Q: The target is a bacterial DUF4365 domain-containing protein, with this sequence: MAQRHLISIDAKFKKPSKQIDKKYSSDYDFYIENNKKIIKVEIKASRAINTKIRGGLETKALSFDSGEPYWMNFQQIKLGIANVFIFVGVWVDKIIYWVLTNKEVKQCPIRSHQHRGGIEYQIGITGKNISDFQKFLVEPAELVEIIKSKIK

The starting design is a 67-residue minibinder: HIMTRNEAETELFILLKYLMRKLGITISVRDRIRVVDDVASQYMADPGIDDRAATEELLIRAYEASQ

This is the structural model for those sequences.
């Protein structure tokens, strides 16, 4: 569903197939064409969850400006294939996009724990560290152009 | 991969925002939560539903029922 959201934002996000990438094996979500090359894009979405309380959606769902503590957890990050990641943070009333290259994910000083032996990377974003991701913020209308500028 | 309820809720908030824009409607925060909760429950009961058009119909029907 986040994939379908990106297509509706910009039709330049195209679905991959073996026709455009002979080695394609369902290991990234989109591609963007740039100067006869493709940029492989992976998307991860996470809802902002209230960490202070227990309960279902009616109890834990957060508006962006609520002031309540929250956690977003972006899991299953695999760095071997995609050139760029779009992380989508979802509040009840707001959606935020961060764009990081695979190198930026590796070098981010606030990324979460890594496990060797086939375990994926994780990135946790809370109200306490979200300002550290400000440089990666991208407005949805600028996603394609910012991705192209980051991948040269 | 079997989608967790939290993953389903996340995707439904994204799709509901798209629908509000597409249909030119504004839904209160309370009603958005109720609609997403309802459709997420239906999706978890029948996880074979992976069609966008079917999901959009479920969201619209849940919204109409909430009025």
């Amino acid at each position: 569903m986040a994939q379908r959201h990106l297509i509706s934002i910009d039709a330049k996000f195209k679905k991959p197939s073996k026709q455009i990438d002979k080695k394609y094996s369902s290991d990234y979500d989109f591609y963007i064409e740039n100067n006869k090359k493709i940029i492989k894009v992976e998307i991860k979405a996470s809802r902002a969850i209230n960490t202070k309380i227990r309960g279902g959606l009616e109890t834990k769902a957060l508006s962006f400006d609520s002031g309540e503590p929250y956690w977003m957890n972006f899991q299953q990050i695999k760095l071997g294939i995609a050139n760029v990641f779009i992380f989508v943070g979802v509040w009840v009333d707001k959606i935020i996009y961060w764009v990081l290259t695979n190198k930026e994910v590796k070098q981010c000083p606030i990324r979460s724990h890594q496990h060797r032996g086939g375990i994926e990377y994780q990135i946790g974003i809370t109200g306490k560290n979200i300002s550290d991701f400000q440089k990666f913020l991208v407005e949805p209308a600028e996603l394609v152009e910012i991705i192209k500028s980051k991948i040269k | 991969h079997i989608m967790t309820r939290n993953e389903a809720e996340t995707e439904l908030f994204i799709l509901l925002k798209y629908l509000m824009r597409k249909l030119g409607i504004t839904i209160s925060v309370r009603d958005r939560i109720r609609v997403v909760d309802d459709v997420a429950s239906q999706y978890m009961a029948d996880p074979g539903i992976d069609d966008r058009a079917a999901t959009e119909e479920l969201l619209i029907r849940a919204y109409e029922a909430s009025q």

Where does it sit on the target?

A: Every structure and outcome here is a computed prediction, with no binding measurements behind it. The site includes a hydrophobic patch of target Leu57, Ala61, Val90, Val92 and Ile95, bordered by Arg47, Glu58 and Asp93. The binder's first two helices cover it, while the first and third reach the target's N-terminal segment.

Q: Binder Ile33, in helix 2, rests against target Leu57, Glu58, Ala61 and Val92. The backbone of binder Asp50, in a loop, hydrogen-bonds to target Arg4. What do I33R and D50E do to the interaction?

A: They are predicted to loosen it greatly, leaving no reliable pose. Placing a charge among hydrophobic side chains is a likely cause, though D50E may contribute.

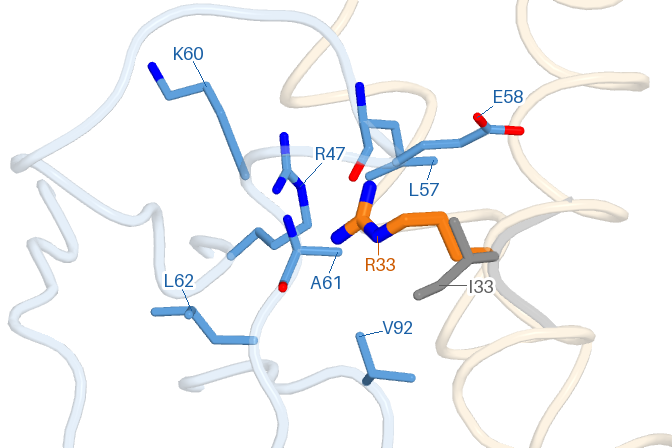
I33R, with the old side chain gray, the new one orange, and target residues including Leu57, Glu58, Ala61 and Val92 blue. The close-ups each come from a single predicted structure, whose polar contacts are dashed; the text counts only contacts that most of the models share.

Q: Would I33N alone, at that same hydrophobic contact, make a stronger or weaker candidate?

A: Weaker, the prediction suggests, and its placement is uncertain. Asparagine is uncharged, so polarity alone seems unwelcome here.

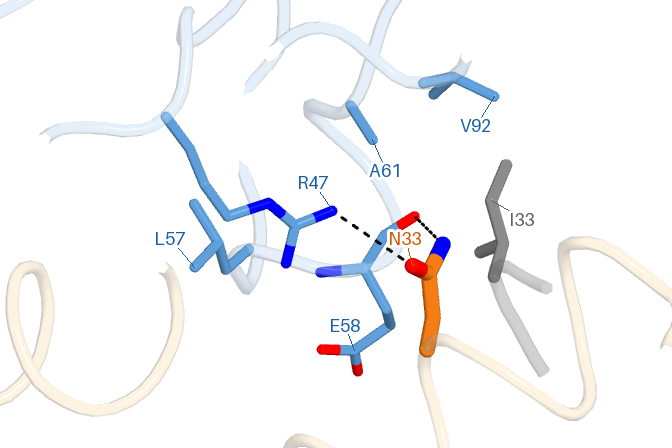
I33N beside target Leu57, Glu58, Ala61 and Val92.

Q: In binder helix 1, Glu11 hydrogen-bonds to the backbone of target Met1 and Ala2, while binder Phe13 touches target Arg47, Leu57, Val90 and Val92. Do E11R and F13S weaken or strengthen binding?

A: They sharply weaken predicted binding, and no dependable pose emerges. Serine probably cannot fill the ring's space, but the charge reversal could also matter.

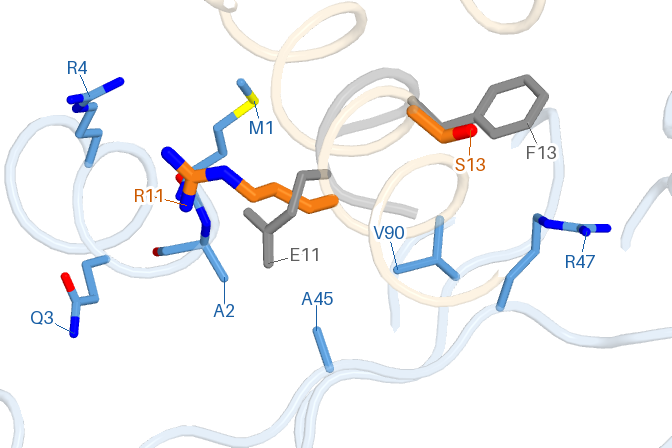
E11R and F13S with target Met1, Ala2, Arg4, Arg47 and Val90.

Q: Binder Thr55, in helix 3, touches target Met1. If T55F went in with I33K at the hydrophobic patch, would the complex be more or less stable?

A: Far less stable, as modelled, with no trustworthy placement. This fits a need for a nonpolar residue at binder position 33, although T55F's share is unknown.

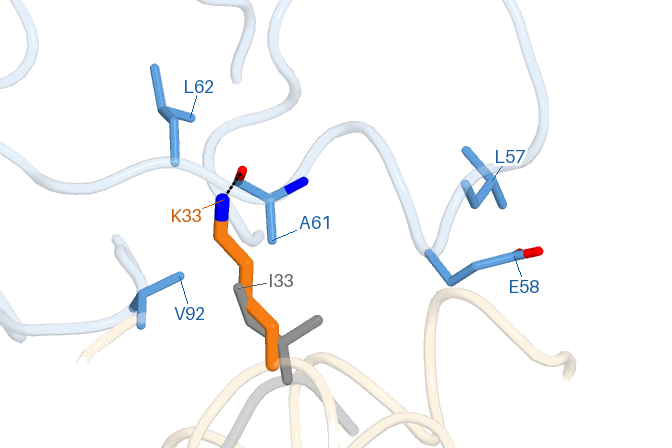
I33K near target Leu57, Glu58, Ala61 and Val92.

Q: Binder Glu9, in helix 1, forms a salt bridge with target Arg47 and touches Leu57, both also contacted by binder Phe13. What do E9F and F13I do?

A: They loosen the computed interaction severely, and the pose is unresolved. Isoleucine may be a poor substitute for the broad ring, but the salt bridge is removed too.

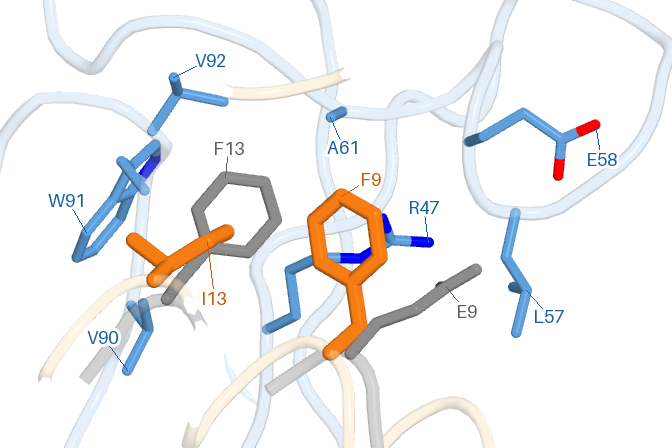
E9F and F13I with target Arg47, Leu57, Val90 and Val92.

Q: Binder Asp51, in helix 3, only grazes target Arg4. Would D51G be a stronger or weaker candidate?

A: Neither; it is predicted to be equivalent. Glycine makes no lasting contact. Binder Arg32 loses its hydrogen bond to target Val92, and binder Asp50 and Arg52 lose contacts with target Arg4, suggesting that these are dispensable.

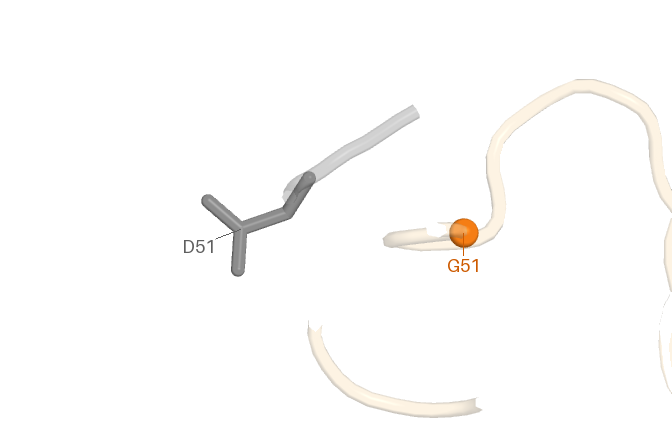
D51G on the binder.

Q: Binder Glu56, also in helix 3, has no persistent target contact. Does E56R weaken or strengthen binding?

A: It strengthens predicted binding, and this variant becomes the current lead. Arg56 makes no persistent contact either. Binder Leu15 gains contact with target His5, while hydrogen bonds from binder Glu11, Arg32 and Asp50 to target Met1, Val92 and Arg4, respectively, disappear. The contacts don't explain the gain.

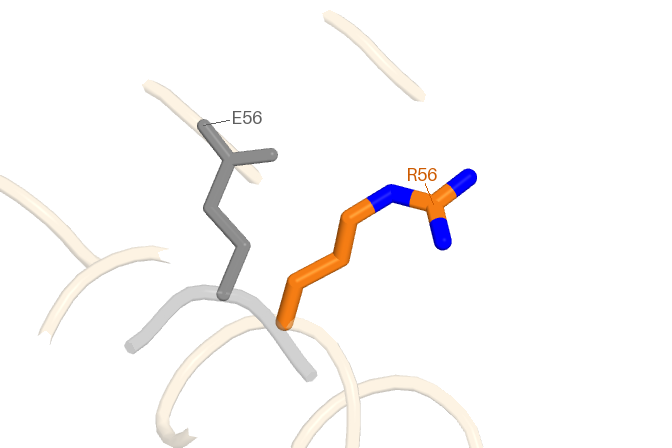
E56R on the binder.

Q: In the current lead, Arg52 of helix 3 has no regular target partner. With R52E, would the complex be more or less stable?

A: About equally stable in the model, so the replacement is not kept. Glutamate only brushes target Arg4, probably too lightly for the opposite charges to help.

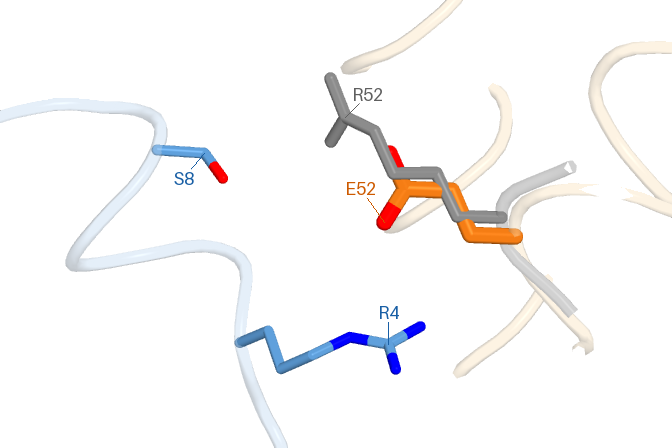
R52E with target Arg4 and Ser8.

Q: In the binder's opening loop, His1 skims target Met1, and binder Met3 skims target Gln3. What do H1V and M3S do to the interaction?

A: They are expected to loosen it. Neither new residue keeps a contact, though such faint losses hardly explain the decline.

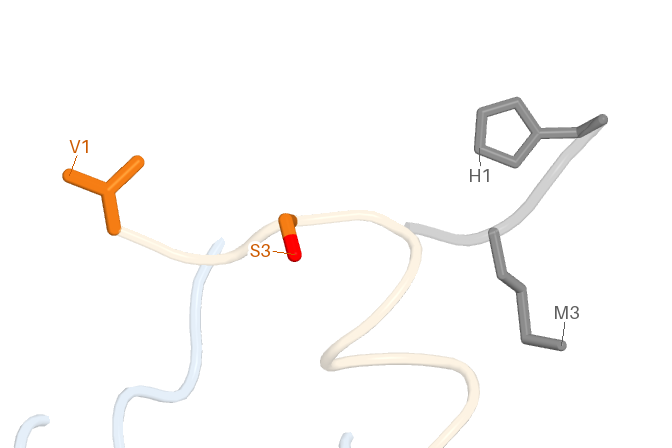
H1V and M3S on the binder.

Q: Binder Glu11 now forms a salt bridge with target Arg4 and a hydrogen bond to the backbone of target His5. Binder Leu15, also in helix 1, leans on that histidine. Would E11H with L15Q be a stronger or weaker candidate?

A: Much weaker, by prediction. Binder His11 hydrogen-bonds to the backbone of target Met1 instead, and binder Gln15 finds no lasting partner. Losing the charge pair and the leucine contact together plausibly explains it.

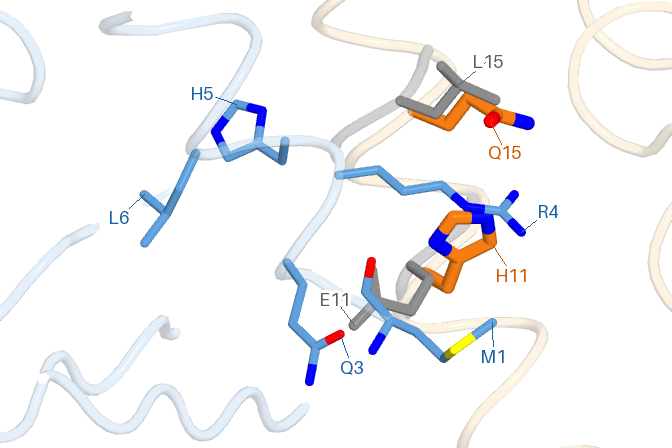
E11H and L15Q with target Met1, Arg4 and His5.

Q: Binder Val36, in helix 2, lies against target Leu57. Does V36K weaken or strengthen binding?

A: It greatly weakens modelled binding, leaving no credible pose. A long, charged lysine probably fits badly beside that leucine.

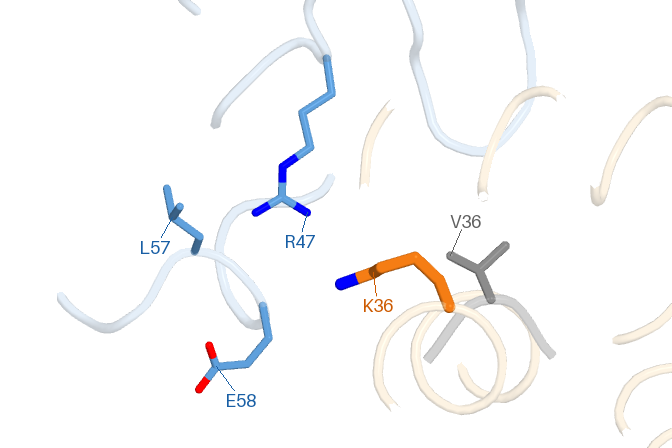
V36K near target Arg47, Leu57 and Glu58.

Q: Binder Lys17, in helix 1, touches target Ile95. With K17M, would the complex be more or less stable?

A: Far more stable, as computed, and K17M joins the current lead. Methionine contacts target Val92, Asp93, Lys94 and Ile95. Binder Arg32 settles against target Val92 and regains its hydrogen bond, while binder Phe13 loses target Val90. A flexible, uncharged chain likely suits this partly hydrophobic surface better than lysine, whose charge is costly to bury.

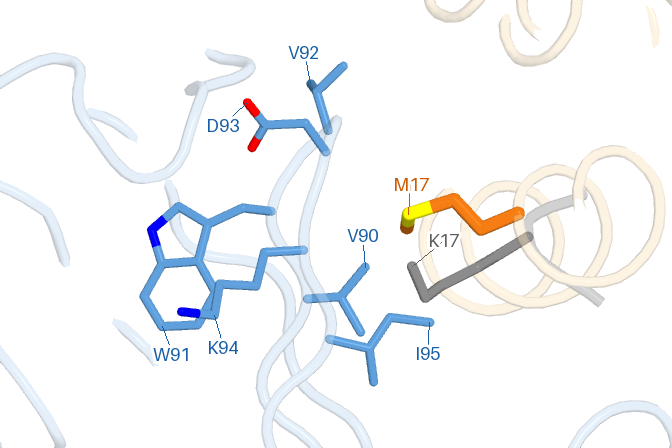
K17M with target Val92, Asp93, Lys94 and Ile95.

Q: Binder Arg21, in helix 1, has no steady partner, and binder Val29, in helix 2, touches target Val92. What do R21K and V29N do?

A: Nothing notable; the predicted interaction holds, and the current lead stays. Binder Lys21 remains unengaged, while Asn29 keeps the contact with target Val92 and hydrogen-bonds to target Asp93. Binder Arg32 and Asp37 gain target Asp93 and Leu57, respectively, and binder Leu15 loses target His5. An added hydrogen bond need not pay, perhaps because it displaces bonds to water.

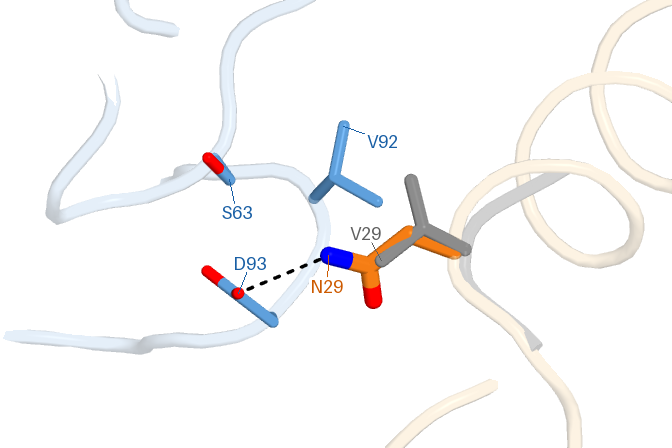
V29N with target Ser63, Val92 and Asp93.

Q: In the current lead, Asp51 forms a salt bridge with target Arg4 and a hydrogen bond with target His5. Would D51L, with V29N beside target Val92, make a stronger or weaker candidate?

A: Stronger, the model suggests, and both are carried forward. Binder Asn29 again touches target Val92 and hydrogen-bonds to Asp93, while binder Leu51 holds no contact. Again binder Asp37 gains target Leu57, and binder Leu15 loses target His5. Since V29N brings no net gain alongside R21K, neither replacement can take sole credit.

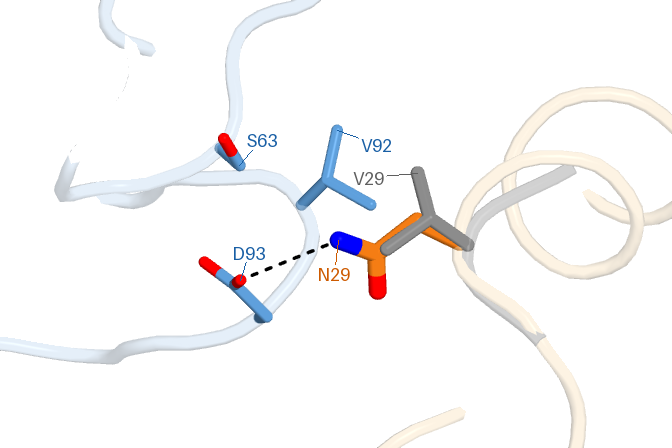
V29N beside target Ser63, Val92 and Asp93.

Q: Binder Ile33 still meets target Leu57, Glu58, Ala61 and Val92. Does I33D weaken or strengthen binding?

A: It weakens predicted binding drastically, with no reliable placement. Like the other polar replacements here, aspartate probably spoils the hydrophobic fit, and it may also repel target Glu58.

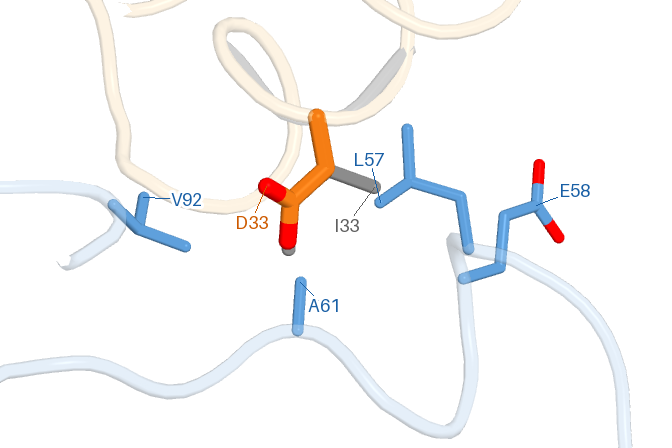
I33D with target Leu57, Glu58, Ala61 and Val92.

Q: Binder Ile14, in helix 1, nestles among target Ala2, His5, Val90 and Ile95, and binder Asn29 contacts target Val92 and Asp93. With I14Y and N29W, would the complex be more or less stable?

A: Much less stable, by prediction, and the pose is uncertain. Either large ring could crowd the interface, and this trial cannot separate them.

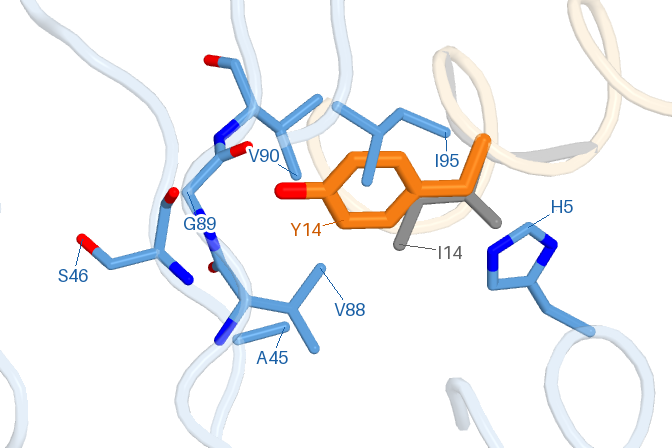
I14Y with target His5, Val88, Val90 and Ile95.

Q: Binder Thr10, in helix 1, lies against target Ala45, Ser46, Arg47 and Val90. Binder Arg32, in helix 2, touches target Val92. What do T10S and R32M do?

A: They loosen the modelled interaction. The binder adopts a different pose, with its Ser10 hydrogen-bonding to the backbone of target Ala45 and its Met32 touching target Ile95. Threonine's methyl group, the arginine, or both may help set the original orientation.

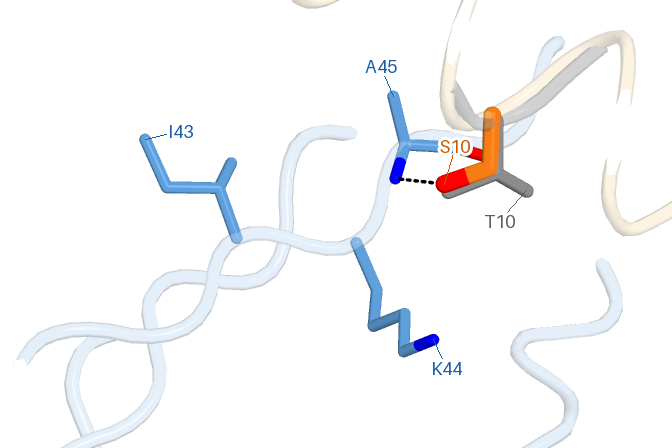
T10S with target Ile43, Lys44 and Ala45.

Q: Binder Glu9 still pairs with target Arg47 and touches Leu57, while binder Arg52 has no regular partner. Would E9I with R52E be a stronger or weaker candidate?

A: Stronger, as predicted, and both are kept. Binder Ile9 rests against target Arg47 and Leu57, and binder Glu52 grazes target Arg4. Binder Phe13 and Val36 lose target Arg47 and Leu57, respectively. R52E alone is neutral in an earlier lead, which hints that nonpolar contact at position 9 outweighs the salt bridge, though E9I is never tried alone.

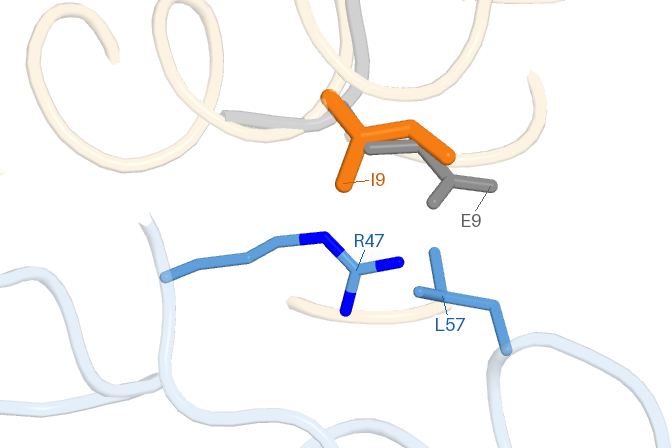
E9I with target Arg47 and Leu57.

Q: Which design is best overall?

A: The one carrying E9I, K17M, V29N, D51L, R52E and E56R. It is predicted to bind far better than the start, with a confidently modelled interface: HIMTRNEAITELFILLMYLMRKLGITISNRDRIRVVDDVASQYMADPGIDLEAATRELLIRAYEASQ

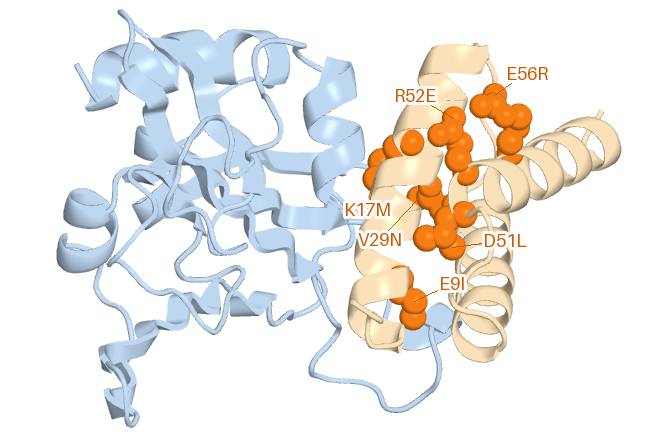
The final complex, with the target pale blue, the binder pale orange and the changed side chains as orange spheres.

Q: What does this target want from a binder?

A: The predictions favor a hydrophobic center. Binder Ile33 and Phe13 cover target Leu57, Ala61 and Val92, binder Ile14 meets target Val90 and Ile95, and binder Met17, the clearest single gain, spans target Val92 to Ile95. Binder Thr10 and Ile9 suit the surface around target Arg47, though their support, like that for binder Phe13 and Ile14, comes from paired replacements.

Around that center, the favored design uses polar side chains. Binder Asn6 hydrogen-bonds to target Arg47, binder Asn29 to target Asp93, and binder Glu11 and Arg32 to the target backbone, while binder Arg34 pairs with target Glu58.

The predictions argue against polar or charged residues at binder position 33 and lysine at 36. More tentatively, they discourage shrinking binder Phe13 or Thr10, giving up the acid at 11, and putting bulky rings at 14 and 29.